# Nanobody design against a bacterial pyridoxamine 5'-phosphate oxidase domain protein

The target is a bacterial protein containing a pyridoxamine 5'-phosphate oxidase N-terminal domain.

Target sequence: MTRDQVLEFVKAHPASFMATVDGGEPRVRAMHTALIEPVGLTFCTGVNKDVHRQLVANPSVELAYWDPKTGVQVRVRGEMEHLDDLDLKKRIVNDVFTFLQPVVEQFGYDVLSLFRLAKGTSIVWRAAQGAAPMEVAEF

Starting nanobody: EVQLVESGGGLVQPGGSLRLSCVGSGRYFAFLNVGWYRQAPGQEPEFLARIDFYRFTDYADSVKGRFTISRDLAKSTVYLQMDYLKPEDTAVYYCNAESDEGTETAWGQGTQVTVSS

Co-folded model of the target and the binder:
């Protein structure tokens, strides 16, 4: 898949499983992709979350996206950028995660943490192709 | 620290409905995973339902289709809608809030649900 094909796949399947590192140990959880754009994949979480602490300490990450209907899996690995961007937080709350509006009205935007995967490696596996080599490309 | 208060329990006839509420305190309640558990006398605690920050839900097989978890962040409240109640649903119902890694947890005091004719 090209970068644009990966972005389109993620738009259709925005729920990811995000792998991170905590003191040399693997961690994984479901993370919804907040923005899917040419600049990359942006995530919004709380500053109190373990994933925030883990990504700040070690930005190495792998995302897994899965389409159960076609049996296609897309993984993207790379390093997260920790973003300090109030306007982007406002955009996400106003346009994507609107359920957070009462939270930021009450507690401010400093409760939110943003991370972006701008580049890395994509790995595509297709159930229909069986033992065929995985497609590996630059993201 | 997050504190949780359950309400909405009571006596209901078989086939009836109840809605439980779990009110959470603190600015980080919205970011915690919130679940419902129940315990009848002499029984092990039973997981029922959980809702996360993104509002993804997970249910025990025993309550799928009858119970619905939901979240209202403006009210700092998580609900458990319980429909088609049976006598075997009689228990003390607890809400729980925890971090993704399970390293931080809080429990409410519980609310009694009694299903009896």
């Amino acid at each position: 898949m090209t970068r644009d094909q990966v972005l389109e796949f993620v738009k259709a399947h925005p729920a990811s499983f995000m792998a991170t590192v905590d003191g040399g140990e693997p961690r994984v959880r479901a993370m919804h992709t907040a923005l899917i754009e040419p600049v990359g994949l942006t995530f919004c979480t709380g500053v109190n979350k373990d994933v925030h602490r883990q990504l700040v300490a070690n930005p190495s990450v792998e995302l897994a996206y899965w389409d159960p209907k076609t049996g296609v899996q897309v993984r993207v690995r790379g390093e997260m950028e920790h973003l300090d961007d109030l306007d982007l937080k406002k955009r996400i709350v106003n346009d994507v995660f609107t359920f957070l509006q009462p939270v930021v009205e009450q507690f401010g935007y400093d409760v939110l943490s943003l991370f972006r995967l701008a580049k890395g490696t994509s790995i595509v596996w297709r159930a229909a192709q069986g033992a065929a080599p995985m497609e590996v490309a630059e993201f | 620290e997050v504190q949780l208060v359950e309400s909405g329990g009571g006596l209901v006839q078989p086939g009836g409905s109840l809605r439980l509420s779990c009110v959470g305190s603190g600015r980080y309640f919205a970011f915690l995973n919130v679940g419902w558990y129940r315990q009848a006398p002499g029984q092990e605690p039973e997981f029922l339902a959980r809702i996360d920050f993104y509002r993804f839900t997970d249910y025990a097989d025993s309550v799928k289709g009858r119970f619905t978890i939901s979240r209202d962040l403006a009210k700092s409240t998580v609900y458990l809608q319980m429909d088609y109640l049976k006598p075997e649903d009689t228990a003390v119902y607890y809400c729980n809030a925890e971090s993704d890694e399970g390293t931080e947890t809080a429990w409410g005091q519980g609310t009694q649900v009694t299903v009896s004719s």

The target site includes hydrophobic residues (F97, F99, L100, V103, F107, V111), strand residues such as M31, H32 and T45, and a polar group (R29, N48, K49, D50, Q54). Numbering is sequential along each chain and follows no antibody scheme. Nothing here is measured: all structures and effects on binding are computed predictions.

## 1. Positions 27 and 101

Changing R to Y at position 27 and E to L at position 101 is expected to reduce affinity sharply. In the starting binder, R27 lies against target F107 and V111, while E101 forms a salt bridge with target R29 and hydrogen bonds with D50 and Q54. Leucine cannot form that salt bridge, but the candidate has no reliable pose, so the cause is uncertain. The starting design remains the current lead.

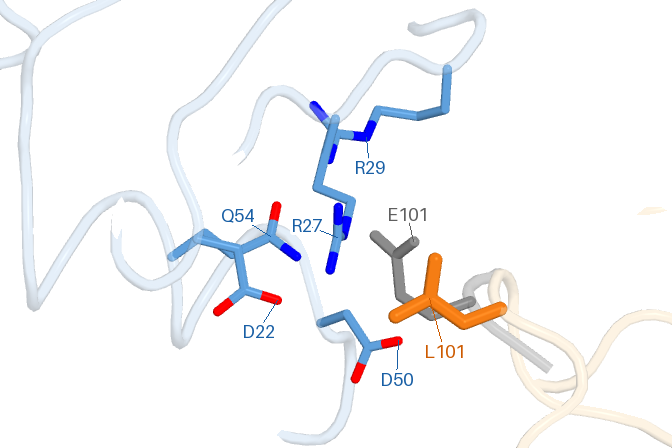
E to L at position 101 near target R29, D50 and Q54, with the old side chain gray, the new one orange and target residues blue. In every panel, a dashed line is a polar contact in that particular model; the discussion ignores those that don't recur across predictions.

## 2. Positions 33 and 54

This candidate, with N to Q at position 33 and Y to F at position 54, is expected to reduce affinity and is dropped. Neither residue at position 33 touches the target consistently. Binder Y54 contacts target M31, H32 and F97, whereas F54 keeps only F97, suggesting that the hydroxyl helps seat the ring.

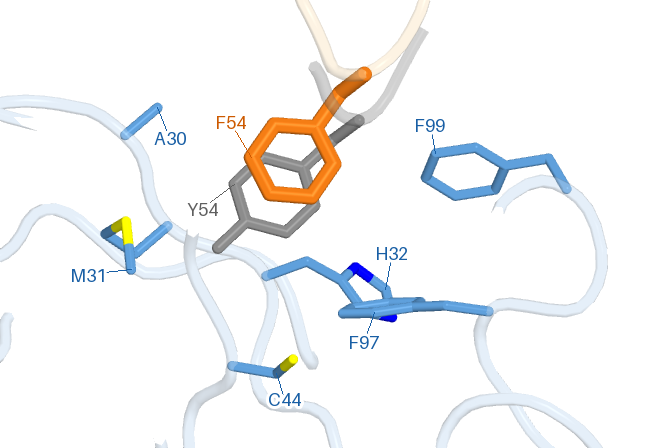
Y to F at position 54, with target M31, H32 and F97.

## 3. Positions 28 and 53

Reduced affinity is predicted for Y to S at position 28 with F to T at position 53. Binder Y28 covers target V47, N48 and V111, but serine reaches only N48. Binder F53 rests on target F99 and L100, while threonine merely grazes K49 and F99. Losing either ring could be responsible, and neither change is kept.

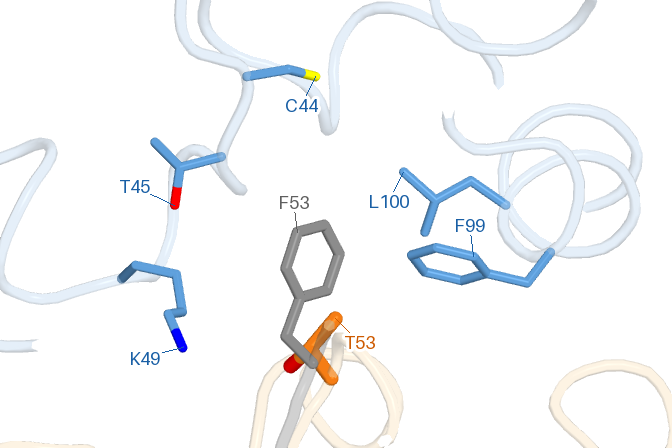
F to T at position 53, with target K49, F99 and L100.

## 4. Position 99

Changing S to D at position 99, in CDR3, is expected to enhance affinity, and this candidate becomes the current lead. Serine only brushes target D50, and aspartate puts a like charge beside it, so the local contact does not explain the gain. The benefit may be indirect: binder F56 now meets target H32 and binder D100 meets target R29. Binder E101 also loses its charge repulsion with target D50, along with its hydrogen bonds to D50 and Q54.

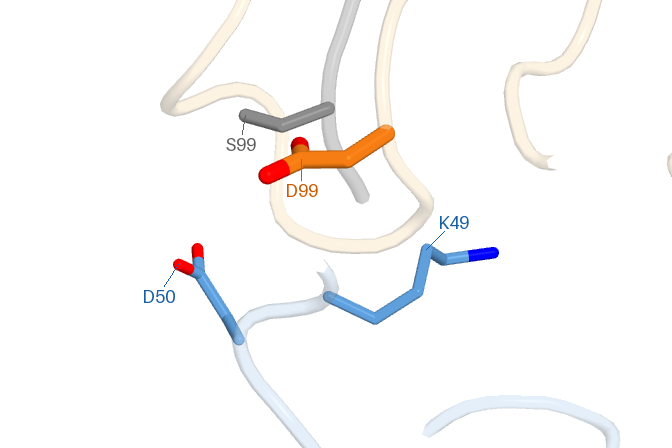
S to D at position 99, with target K49 and D50.

## 5. Positions 27 and 100

Together, R to Q at position 27 and D to N at position 100 are expected to reduce affinity. Binder Q27 still touches target F107. Neutral N100 trades a salt bridge with target K49 for a hydrogen bond to the target A30 backbone, plausibly a poor exchange. Binder F31 and F56 also lose packing, and the current lead stands.

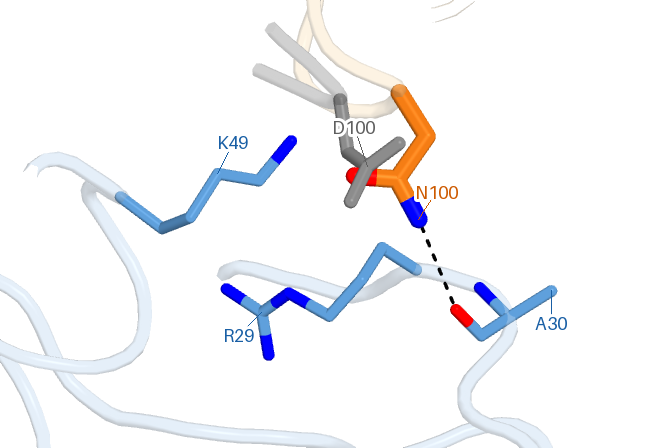
D to N at position 100, with target R29, A30 and K49.

## 6. Positions 28 and 55

Enhanced affinity is predicted for Y to F at position 28 with R to Q at position 55, and both changes carry forward. Binder F28 keeps the contacts with target V47, N48 and V111, so the hydroxyl appears dispensable. Binder Q55 lies against target F99, as arginine does. Shedding a hydroxyl or a charge near hydrophobic surface may help, but these unchanged contacts cannot settle the reason.

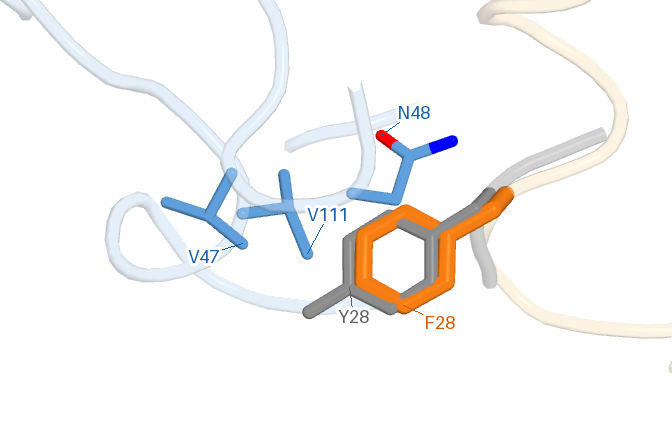
Y to F at position 28, with target V47, N48 and V111.

## 7. Position 30

Changing A to F at position 30, in CDR1, is expected to reduce affinity greatly, so alanine stays. Alanine sits against target V103, and phenylalanine reaches F107 as well. The added contact does not account for the loss, though the ring may be too bulky for the loop to settle against this helix.

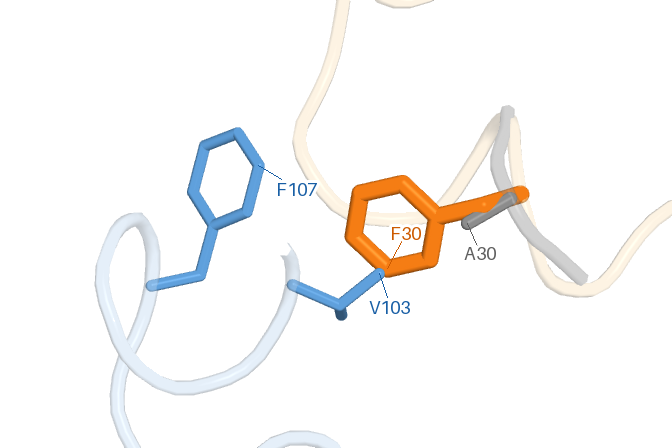
A to F at position 30, with target V103 and F107.

## 8. Positions 27 and 99

A large reduction in affinity is expected from R to L at position 27 with D to R at position 99. Binder L27 retains target F107, while binder R99 gains packing with target N48, a backbone hydrogen bond to K49 and a salt bridge with D50. However, binder F53 shifts from target F99 to T45, and binder Y54 moves its hydrogen bond from the backbone of target H32 to that of C44. This CDR2 rearrangement may outweigh the new charge pair. Both changes are discarded.

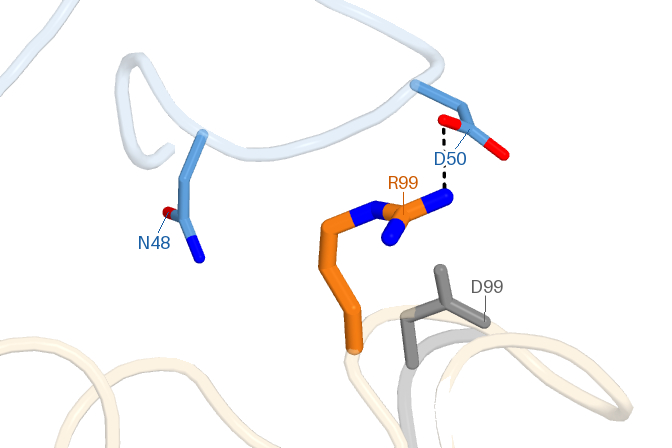
D to R at position 99, with target N48 and D50.

## 9. Positions 101 and 104

Combining E to D at position 101 with E to K at position 104 is expected to enhance affinity. The shorter D101 keeps the salt bridge to target R29 and adds a hydrogen bond to Q54, although its charge is close to D50. Binder E104 has no lasting contact, whereas K104 forms a salt bridge with target D50, perhaps offsetting the nearby acids. Neither change is isolated here, and both enter the current lead.

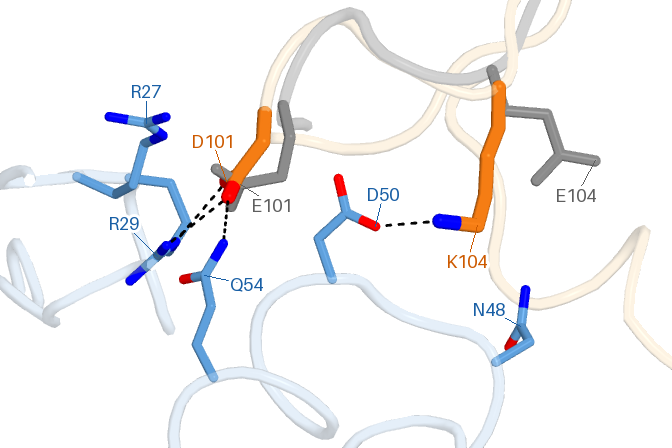
E to D at position 101 and E to K at position 104, with target R29, D50 and Q54.

## 10. Positions 100 and 101

With D to E at position 100 and D to V at position 101, affinity is expected to fall. Binder E100 pairs with target R29, giving up the bridge to K49, and valine keeps none of the contacts of D101. One acid apparently cannot replace two that engage both positive target residues. The current lead is retained.

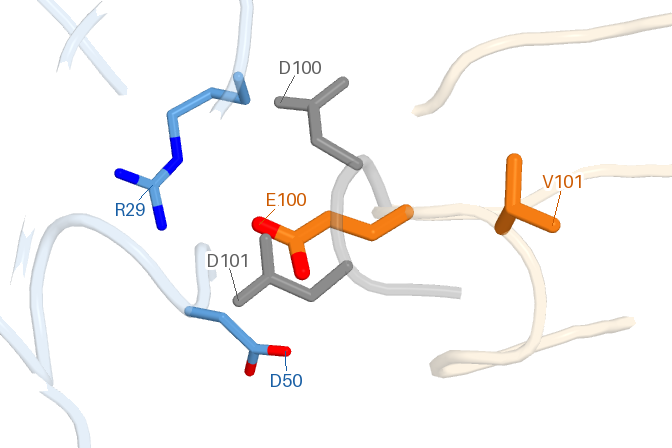
D to E at position 100 and D to V at position 101 near target R29 and D50, with the old binder overlaid on the new pose.

## 11. Positions 53 and 54

Changing F to M at position 53 and Y to L at position 54 is expected to reduce affinity severely. Methionine only skims target C44 and F99, where phenylalanine rests on F99 and L100. Leucine touches target F97 and F99 but loses M31 and H32, including the hydrogen bond to the H32 backbone. Hydrophobicity alone seems insufficient here, and both rings stay.

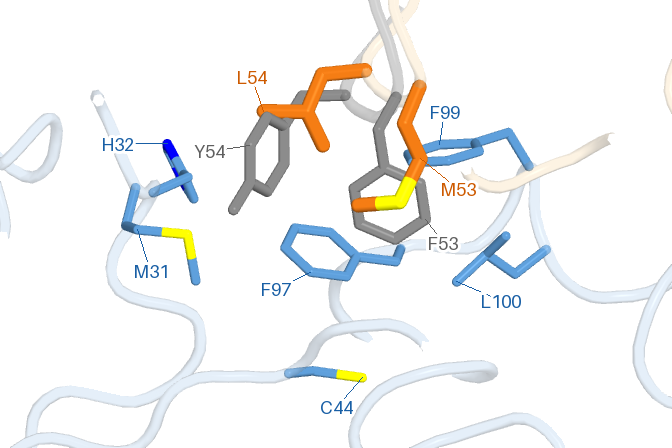
F to M at position 53 and Y to L at position 54, with target M31, H32, F97, F99 and L100.

## 12. Positions 31 and 53

The pairing of F to N at position 31 with F to L at position 53 is expected to reduce affinity and is not adopted. Binder F31 nestles among target T45, G46, K49, V103, V111 and L112. Asparagine loses most of this packing while adding hydrogen bonds to target N48 and the V111 backbone. Binder L53 makes only glancing contacts. The new polar bonds probably cannot repay the lost aromatic packing.

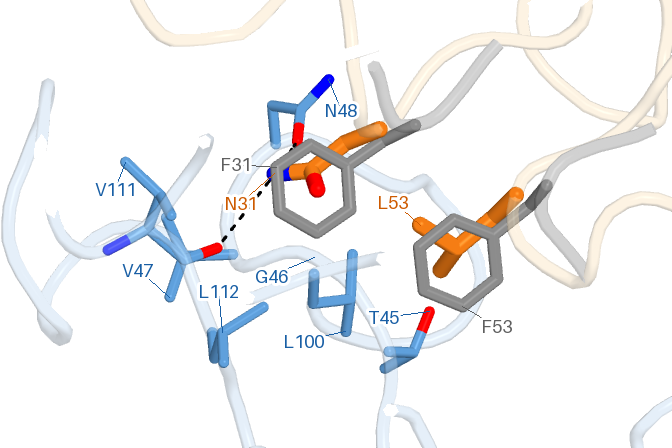
F to N at position 31 and F to L at position 53, with target T45, G46, N48, L100 and V111.

## 13. Position 57

Changing T to K at position 57 is expected to leave affinity about the same. Neither side chain at this CDR2 position engages the target steadily, which fits the outcome. The current lead keeps threonine.

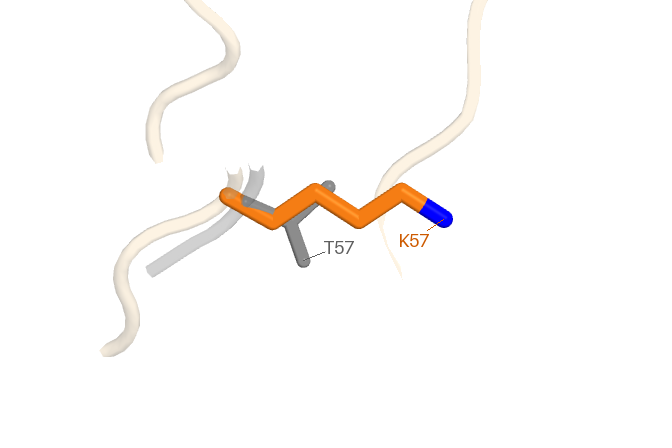
T to K at position 57, with no target residue near enough to draw.

## 14. Positions 27 and 32

Lower affinity is predicted for R to Q at position 27 with L to I at position 32. Binder Q27 holds target F107 but loses V111, and binder I32 loses a faint contact with target N48. Farther away, the salt bridge from binder D101 to target R29 disappears. Any of these losses may contribute, and the candidate is set aside.

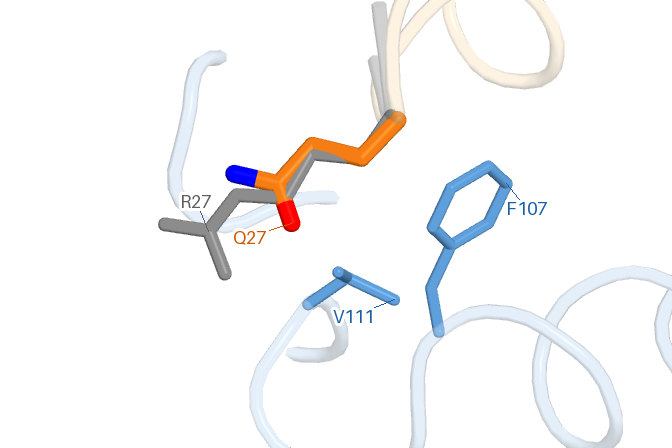
R to Q at position 27, with target F107 and V111.

## 15. Positions 99 and 101

Changing D to S at position 99 and D to E at position 101 restores two starting residues and is expected to reduce affinity. Binder E101 keeps the same partners as D101, while serine gives up packing against target K49 and D50. Together with candidate 4, this suggests that aspartate at position 99 matters. Both aspartates remain.

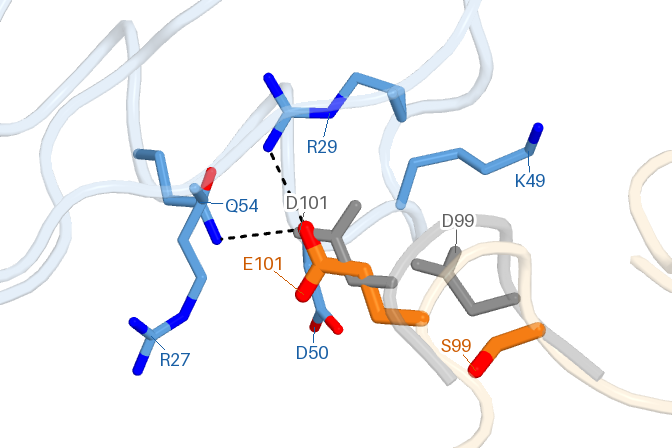
D to S at position 99 and D to E at position 101, with target R29, K49, D50 and Q54.

## Final design

Candidate 9 is the best overall and is expected to enhance affinity greatly over the start. It carries Y to F at position 28, R to Q at 55, S to D at 99, E to D at 101 and E to K at 104.

Final sequence: EVQLVESGGGLVQPGGSLRLSCVGSGRFFAFLNVGWYRQAPGQEPEFLARIDFYQFTDYADSVKGRFTISRDLAKSTVYLQMDYLKPEDTAVYYCNAEDDDGTKTAWGQGTQVTVSS

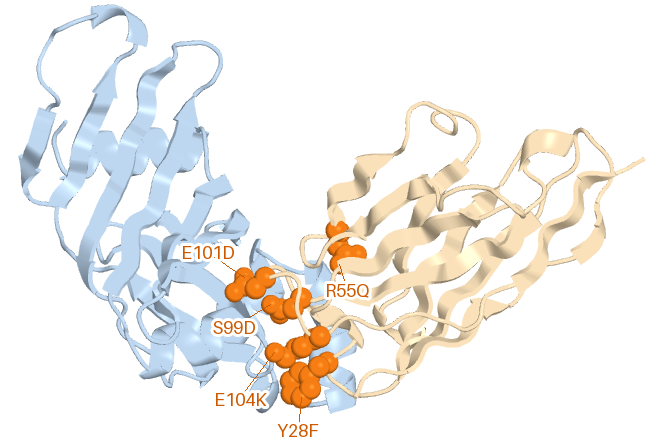
The final complex, with the target pale blue, the binder pale orange and side chains that differ from the start as orange spheres.

## What the target wants from a binder

The predictions favor aromatic side chains in CDR1 and CDR2. Binder F28 covers target V47, N48 and V111, and binder F31 fits among target T45, V103 and L112. Binder F53 meets target F99 and L100, while binder Y54 offers both a ring and a hydrogen bond at target H32. Beside these rings, the best design keeps a small alanine at position 30 and arginine at 27, although the arginine is never changed alone.

In CDR3, the predictions favor aspartates at positions 99 to 101 with lysine at 104. Binder D100, D101 and K104 pair with target K49, R29 and D50, respectively.

The computed outcomes argue against bulk at position 30, non-aromatic replacements for the rings, and removal of the CDR3 acids. They also caution against adding a salt bridge or hydrogen bond at the cost of existing aromatic packing.